# Reading a Helix-Turn-Helix Surface, One Mutation at a Time

The target is a helix-turn-helix domain from Betaproteobacteria, a fold best known for binding DNA. The surface covered here is mostly helical. Methionines, leucines, isoleucines and a tyrosine form a greasy stripe, and glutamates, aspartates, lysines and arginines crowd its borders. A proline-containing loop lies at one end. A binder must bury the stripe and also answer the charges around it.

The binder is a four-helix miniprotein of 89 residues. Structures and effects alike come from computation on modelled interfaces; nothing here was measured in an experiment.

Target sequence: MDAERTPPTMTYAEMKEKMLSDPAVRAEYERIEREEMPMLDAILKARKEAGLTQAQVAERMGTKATAVARLENALITGKPSPSLNTLRKYAAALGKNLEVRFS

Starting binder sequence: MSPEERERLIESSAEMLRLMKIFIDAEDPEDLRTYLDAMEKLVEKNPDDELLDAAFGLAKYIFDGLESGDPEDIEEARAQVERVRREMQ

Structure prediction before any mutation:
Amino acid sequence: MDAERTPPTMTYAEMKEKMLSDPAVRAEYERIEREEMPMLDAILKARKEAGLTQAQVAERMGTKATAVARLENALITGKPSPSLNTLRKYAAALGKNLEVRFS
Amino acid sequence: MSPEERERLIESSAEMLRLMKIFIDAEDPEDLRTYLDAMEKLVEKNPDDELLDAAFGLAKYIFDGLESGDPEDIEEARAQVERVRREMQ
Repeated sequence: MDAERTPPTMTYAEMKEKMLSDPAVRAEYERIEREEMPMLDAILKARKEAGLTQAQVAERMGTKATAVARLENALITGKPSPSLNTLRKYAAALGKNLEVRFS
Repeated sequence: MSPEERERLIESSAEMLRLMKIFIDAEDPEDLRTYLDAMEKLVEKNPDDELLDAAFGLAKYIFDGLESGDPEDIEEARAQVERVRREMQ
């Protein structure tokens, strides 16, 4: 329900502090930051640097804009995990190469 | 709360914090919409959690302001983005 535009009463800092006060949430957040964010940051940055919309990426991949939106949503949420082949096609549409390293 | 509900809330809470970080750094409305939709799914999975609801509400408030077409609402939404960025550091 949206009767009127009103600012939220709780700040982001307060929300984050309350969520992270749960040690299990803190552990999972730190895992995401360590294990998932470096790859996600690189992927999200690549499309921005290419200056392409989801529709333009879709055209280059030979698919629909909705499929690219679902791919990016899956990358953001981690579910379902896209195949390496799908990621390779996505990277190629952006003019990039997908490289995998084990550190 | 059941063990399954507890685990889902833990995962959703951590994921919400990740999504907010990505959302605040986004510039393209198409990207903002994608991230907001993902946040909404986390709220839907945990309908009784007030913190997830509050976080989504902040993101939606920002998004609605940026997409309002009203210069005052856009300016306020951008100020909120900048405030959140400072709070993340």

In the starting model, the binder's first helix runs along the middle of the site. Its Leu17 packs on target residues Tyr12, Met19, Leu20 and Tyr29, while its Ile22 meets target Met37, Leu40 and Leu44. The second helix lies near target Arg47 and Gln54, the third covers target Met15 and the Pro7-Pro8 loop, and the fourth caps target Tyr12.

## The rim: helix ends and charged borders

The first mutant is Leu19Met/Arg83Glu, and its predicted binding is about level with the starting design, which stays the reference. Leu19, on the binder's first helix, packs on target Ile76, and Met19 does the same. Arg83, on the fourth helix, only grazes target Thr11, and Glu83 loses even that. Swapping one flexible greasy side chain for another probably changes little here.

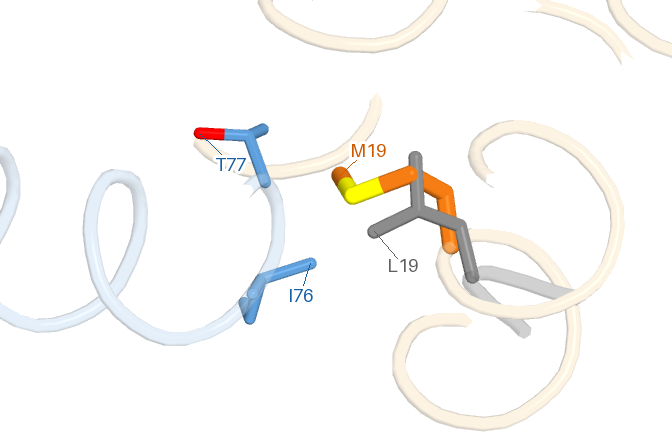
Leu19Met beside target residues Ile76 and Thr77, with the old side chain in gray, the new one in orange and the target in blue. The close-ups each come from a single predicted structure, whose polar contacts are dashed; the text counts only contacts that most of the models share.

Next comes Asp31Met/Thr34Asp on the second helix, also predicted to bind about as well as the best design so far, which is kept. Asp31 forms a salt bridge with target Arg47 but sits near target Glu72, a like charge. Met31 makes only slight contact with target Gln54 and Ile76. Thr34 hydrogen-bonds to Gln54, and Asp34 has no steady partner. Relief from the repulsion near Glu72 may offset some of the lost bonds.

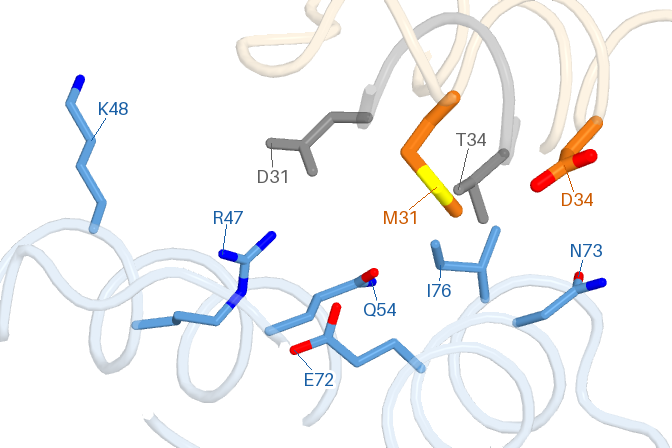
Asp31Met/Thr34Asp near target residues Arg47, Gln54, Glu72 and Ile76.

Leu58Ile/Arg83Tyr changes the third and fourth helices. No real change in affinity is predicted, and the best design so far stands. Leu58 packs on target Pro8, Tyr12 and Met15; Ile58 keeps the first two and loses Met15. Tyr83 touches target Thr11 and Ala13 only lightly. Leucine and isoleucine are similar in size and greasiness, which fits the flat result.

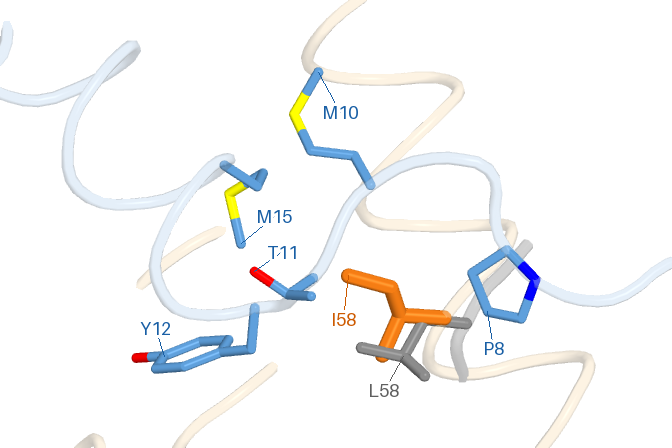
Leu58Ile near target residues Pro8, Tyr12 and Met15.

In Glu15Arg/Glu27Asp, one mutation is on the first helix and the other in the loop after it. This mutant is predicted to bind more tightly and becomes the best design so far. Glu15 sits close to target Glu36, negative against negative. Arg15 instead forms a salt bridge with Glu36, hydrogen-bonds to the backbone of target Ile76 and Thr77, and packs on Ile32 and Thr77, despite the nearby target Arg31. Asp27 gains a salt bridge with target Lys48, which Glu27 scarcely touches. Better charge matching is a likely reason, though the two mutations are not separated.

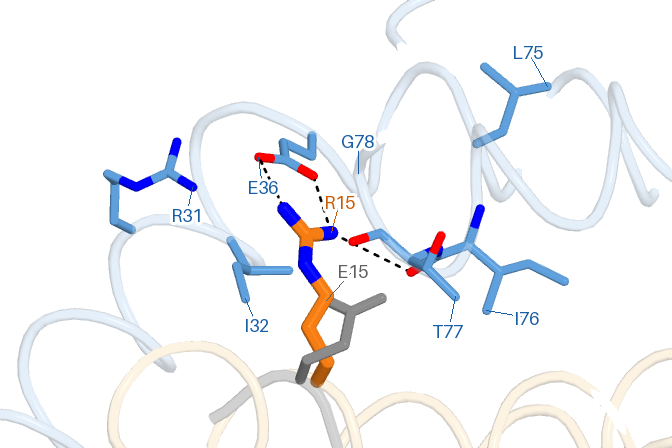
Glu15Arg near target residues Arg31, Ile32, Glu36, Ile76 and Thr77.

## The third helix and the middle of the first

Asp37Ser/Ala54Gly is predicted to bind about as tightly as the best design so far, so nothing is carried forward. At position 37, on the second helix, both side chains barely reach target Asn73. At position 54, on the third, alanine packs on target Met15 and glycine hardly does. Binder Leu51 now packs on Met15, giving up target Met10, which may compensate.

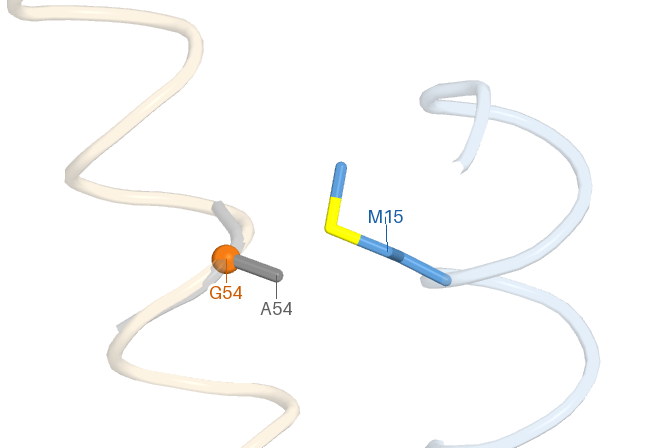
Ala54Gly beside target residue Met15.

With Ala14Asn/Asp27Glu, predicted affinity again stays about where it was, and the best design so far is unchanged. Ala14, midway along the first helix, packs on target Glu28 and Tyr29. Asn14 keeps those contacts, adds Ile32, and hydrogen-bonds to the backbone of target Val25 and Tyr29. Glu27 retains the salt bridge with Lys48. The new polar bonds bring no clear predicted gain, perhaps because burying a polar group has its own cost.

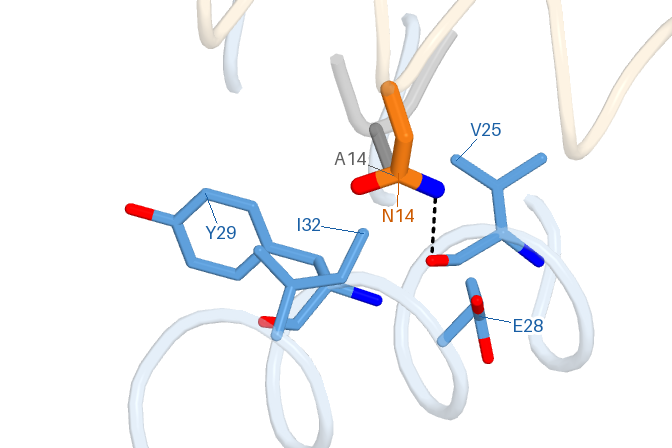
Ala14Asn near target residues Val25, Glu28, Tyr29 and Ile32.

Arg15Ala/Leu51Gly trims two side chains at once, and the model expects binding about equal to the best design so far, which remains in place. Ala15 keeps only its packing on target Thr77, losing the salt bridge with Glu36 and the backbone hydrogen bonds. Gly51, on the third helix, barely meets target Met15, Lys18 and Met19, where Leu51 packs on Met10, Lys18 and Met19. So many lost contacts would suggest a penalty, and the contacts do not explain why none is predicted.

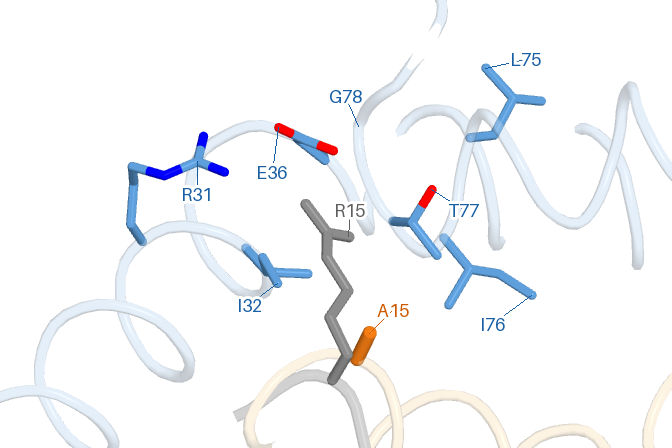
Arg15Ala near target residues Arg31, Ile32, Glu36, Ile76 and Thr77.

Arg15Met/Leu17Lys is predicted to bind more weakly, and it is set aside. Met15 barely touches target Thr77 and has no charge to offer Glu36. Leu17 packs on target Lys16, Met19, Leu20 and Tyr29, in the greasy stripe; Lys17 turns to Tyr29, Ile32 and Glu33, forming a salt bridge with Glu33. The whole binder also shifts on the target. A charged side chain replacing a greasy one probably costs more than the new salt bridge returns, but the mutations come as a pair.

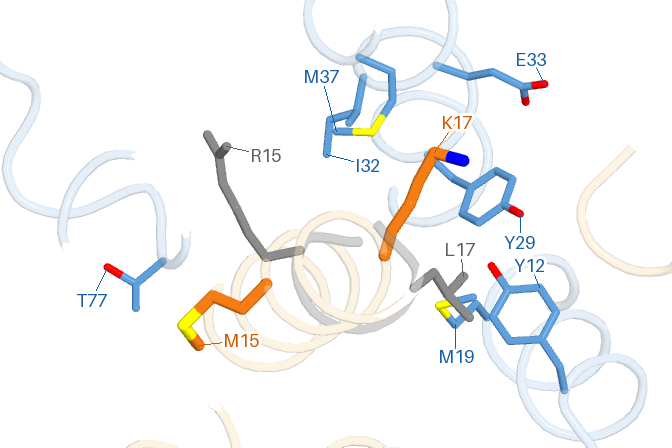
Arg15Met/Leu17Lys near target residues Met19, Tyr29, Ile32, Glu33 and Thr77.

Ile10Gln/Leu19Met leaves predicted binding about the same, and the best design so far holds. Both Ile10 and Gln10, near the start of the first helix, pack on target Ala24 and Val25. Gln10 adds a hydrogen bond to target Asp22, while binder Arg6 loses its salt bridge with that same aspartate. One polar contact may simply stand in for another. Met19 again packs on target Ile76 as leucine does.

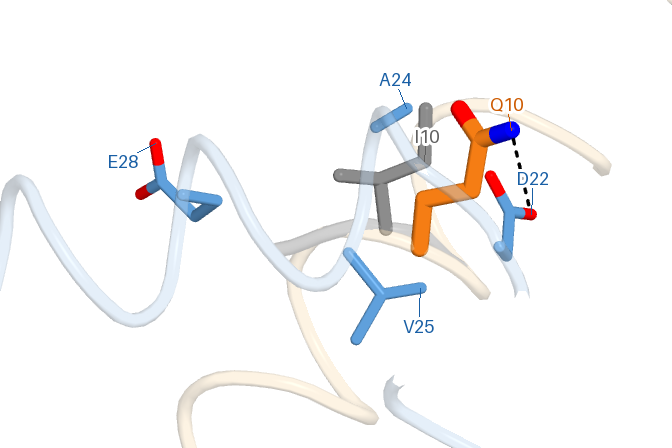
Ile10Gln near target residues Asp22, Ala24, Val25 and Glu28.

## The greasy stripe, its acidic edge and the fourth helix

Arg18His/Leu58Met is predicted to bind more tightly and becomes the new best design so far. Arg18, on the first helix, has salt bridges with target Glu33 and Asp41 and packs on Met37. His18 gives up both salt bridges, hydrogen-bonds to the backbone of target Tyr29, and packs on Tyr29, Ile32, Glu33 and Met37. Met58, on the third helix, packs on target Pro8, Thr11 and Tyr12, losing Met15. The aromatic ring of histidine may suit this mixed greasy and polar spot, but neither mutation is tested alone.

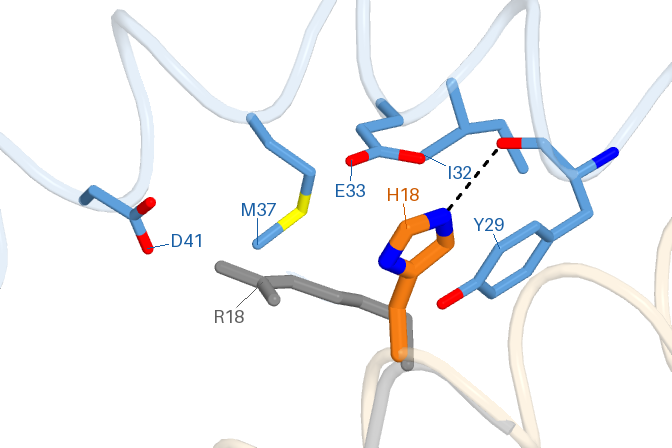
Arg18His near target residues Tyr29, Ile32, Glu33, Met37 and Asp41.

Two positions on the first helix change in Ile10Val/Ile22Asp, and weaker binding is predicted, so the best design so far stays. Val10 still packs on target Ala24 and Val25 but loses Glu28. Ile22 packs on target Met37, Leu40 and Leu44; Asp22 of the binder loses all three and sits near target Asp41. A negative charge placed among greasy residues and beside another negative charge is a plausible cause.

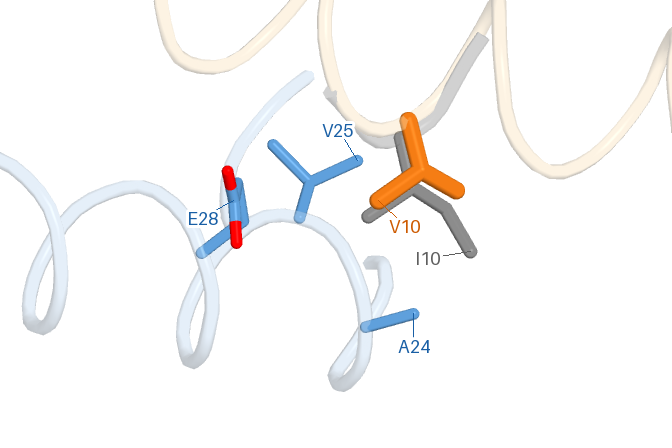
Ile10Val near target residues Ala24, Val25 and Glu28.

Glu76Asp/Glu87Ser lies on the fourth helix. Its predicted binding matches the best design so far closely, and that design is kept. Glu76 barely touches target Arg5, and Asp76 has no steady contact. Glu87 hydrogen-bonds to the backbone of target Tyr12 and Ala13 and packs on both; Ser87 only brushes them. Binder Leu17 now packs on Tyr12, which may make up part of the loss.

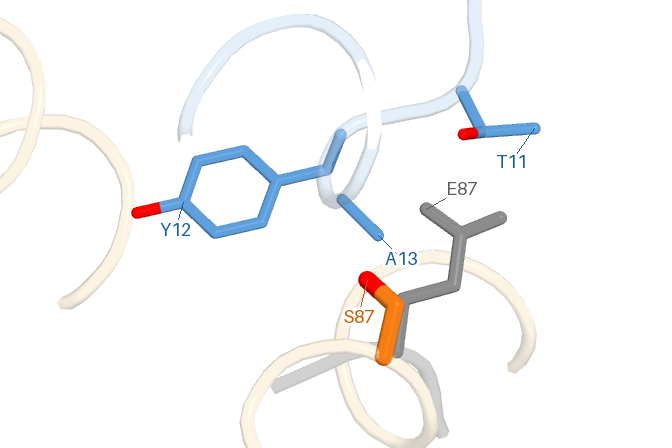
Glu87Ser near target residues Thr11, Tyr12 and Ala13.

Ile10Leu/Lys41Ser/Glu76Asp is another mutant for which no clear change is predicted, and the best design so far stands. Leu10 packs on target Glu28 but leaves Ala24 and Val25. Ser41, on the second helix, drops the hydrogen bond that Lys41 makes to target Asn73. Asp76 forms a salt bridge with target Arg5 this time. This gain may balance the small losses.

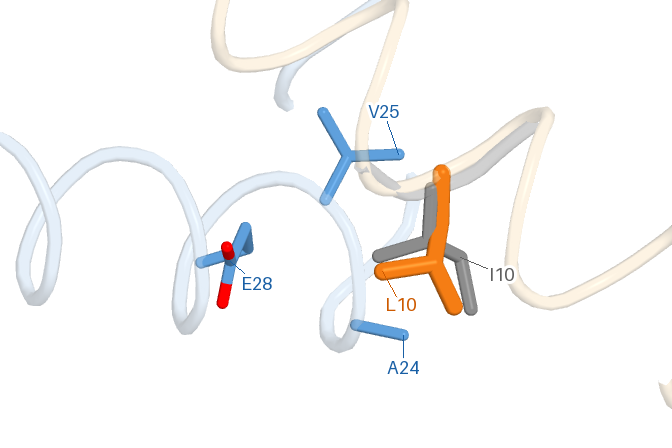
Ile10Leu near target residues Ala24, Val25 and Glu28.

For Ala14Met/Ile22Val/Glu76Tyr, much weaker binding is predicted, and none of it is carried forward. Met14 packs on target Tyr29 and Ile32, no longer on Glu28, and binder Arg15 loses its packing on Ile32 and its bond to the backbone of Thr77. Val22 keeps target Leu44 but loses Met37 and Leu40. Tyr76 has no steady contact. The larger side chain at 14 may crowd its neighbors, and the smaller one at 22 buries less; the shares cannot be told apart.

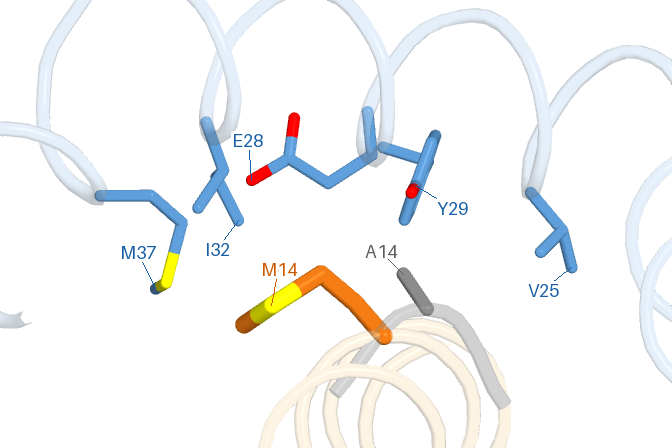
Ala14Met near target residues Glu28, Tyr29, Ile32 and Met37.

## The methionine cluster and the polar edge

Glu30Arg/Leu51Val/Asp64Met is predicted to bind about as well as the best design so far, which does not change. Arg30, on the second helix, barely touches target Thr53, much as Glu30 did. Val51 packs on target Met15, Lys18 and Met19, trading away Met10. Met64, near the end of the third helix, packs on target Glu4 and Arg5. Valine is still greasy, which probably suits the methionines well enough.

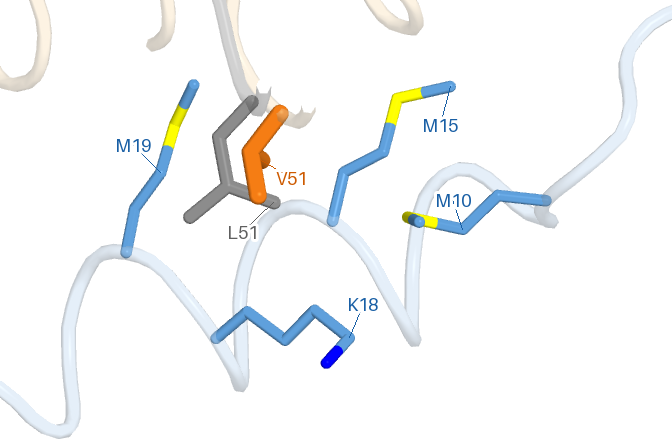
Leu51Val near target residues Met10, Met15, Lys18 and Met19.

Ala14Met/Leu51Trp is predicted to bind far more weakly, and the best design so far is retained. Met14 packs on target Glu28, Tyr29 and Ile32, and Trp51 packs on the same Met10, Lys18 and Met19 as Leu51. The listed contacts look healthy, so they do not explain the drop. Strain from fitting two larger side chains is one possibility.

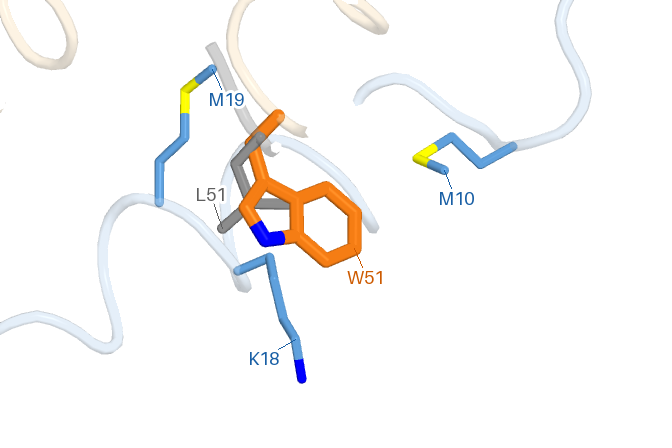
Leu51Trp near target residues Met10, Lys18 and Met19.

Leu51Phe/Leu52Arg, on the third helix, shows no meaningful predicted difference from the best design so far, which stays. Phe51 packs on target Met19 alone, and Arg52 has no steady contact where Leu52 had only a faint one. Binder Leu17 and Ala54 pick up packing on target Tyr12 and Met15, possibly filling the gap. An aromatic ring at 51 is therefore not a problem in itself.

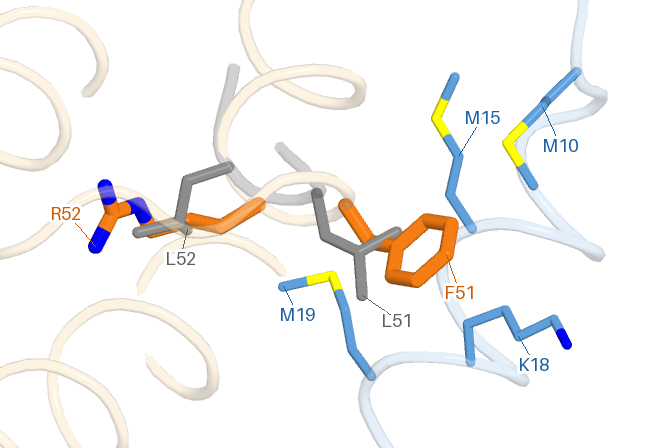
Leu51Phe/Leu52Arg near target residues Met10, Met15, Lys18 and Met19.

Ile10Val/Gly65Lys is predicted to bind about equally well, leaving the best design so far in place. Val10 again packs on target Ala24 and Val25 without Glu28. Lys65, on the third helix, has no steady contact, and nearby binder contacts with target Arg5 thin out. Since Val10 is tolerated here, Asp22 becomes the likelier culprit in the earlier mutant that paired them.

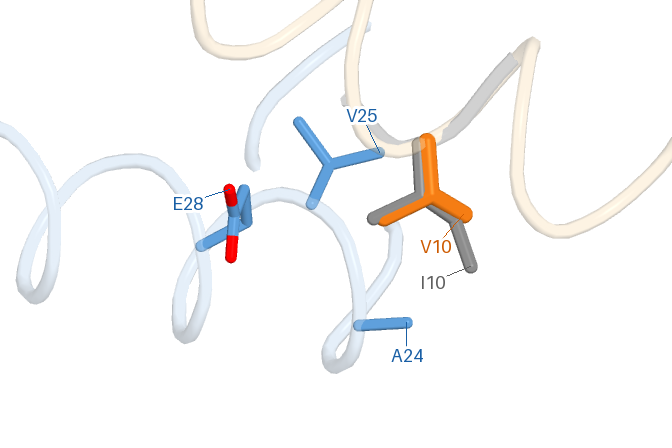
Ile10Val, paired here with Gly65Lys, near target residues Ala24, Val25 and Glu28.

Lys21Arg/Thr34Gln/Phe56Ile is predicted to bind much more tightly and becomes the best design so far. Lys21, on the first helix, barely touches target Tyr29, whereas Arg21 forms a salt bridge with target Asp41. Gln34, on the second helix, keeps the hydrogen bond to target Gln54 and adds one to the backbone of Ala69, though it gives up threonine's packing on Ala69 and Asn73. Position 56, on the third helix, has no steady target contact before or after. The added polar bonds may account for part of the gain, but the three mutations are not separated.

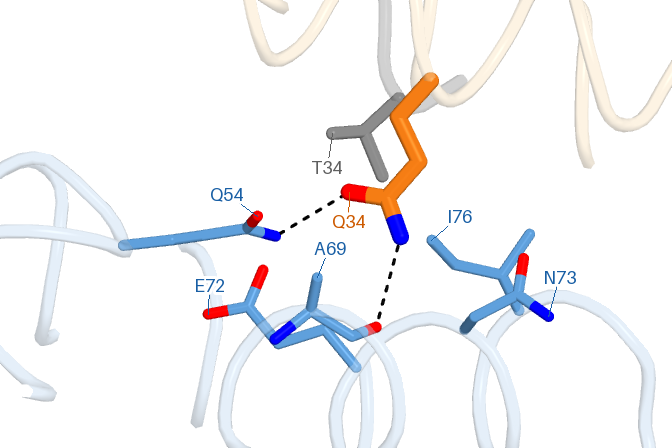
Thr34Gln near target residues Gln54, Ala69, Asn73 and Ile76.

## What this target wants from a binder

That last mutant is the overall best, predicted to bind far more tightly than the starting design. It carries Glu15Arg, Arg18His, Lys21Arg, Glu27Asp, Thr34Gln, Phe56Ile and Leu58Met.

Final binder sequence: MSPEERERLIESSARMLHLMRIFIDADDPEDLRQYLDAMEKLVEKNPDDELLDAAIGMAKYIFDGLESGDPEDIEEARAQVERVRREMQ

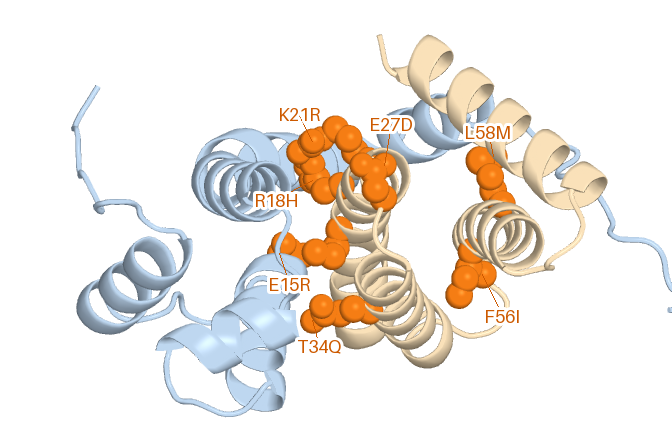
The whole final complex, with the target in pale blue, the binder in pale orange and the side chains that differ from the start as orange spheres.

The predictions favor a first helix that is greasy in its middle and matched in charge at its edges. Leu17 and Ile22 face the target's greasy stripe, and the mutants that put a charge at either position are predicted to bind more weakly, with Asp22 the better supported warning. Position 14 favors a small side chain: alanine and asparagine both serve, while methionine appears in both of the mutants with the largest predicted losses, each time with other mutations.

Around that core, the predictions favor answering the target's acids with positive charge. Arg21 pairs with target Asp41, and Arg15 with Glu36, though Ala15 holding level in one mutant means that Arg15 may not be essential. Position 18 is an exception to simple charge pairing, since histidine arrives with a predicted gain, shared with Met58. In the loop, either acid at 27 can pair with target Lys48. At 34, a polar side chain that reaches both Gln54 and the backbone of Ala69 is favored, with its share of the gain unproven.

Other places are forgiving. Position 10 accepts isoleucine, valine, leucine or glutamine, position 19 accepts leucine or methionine, and position 51 accepts even glycine, though tryptophan there remains doubtful. Changes at the edge of the fourth helix mostly matter little. The main things to avoid are a negative charge facing the target's acids or its greasy stripe, and extra bulk at position 14.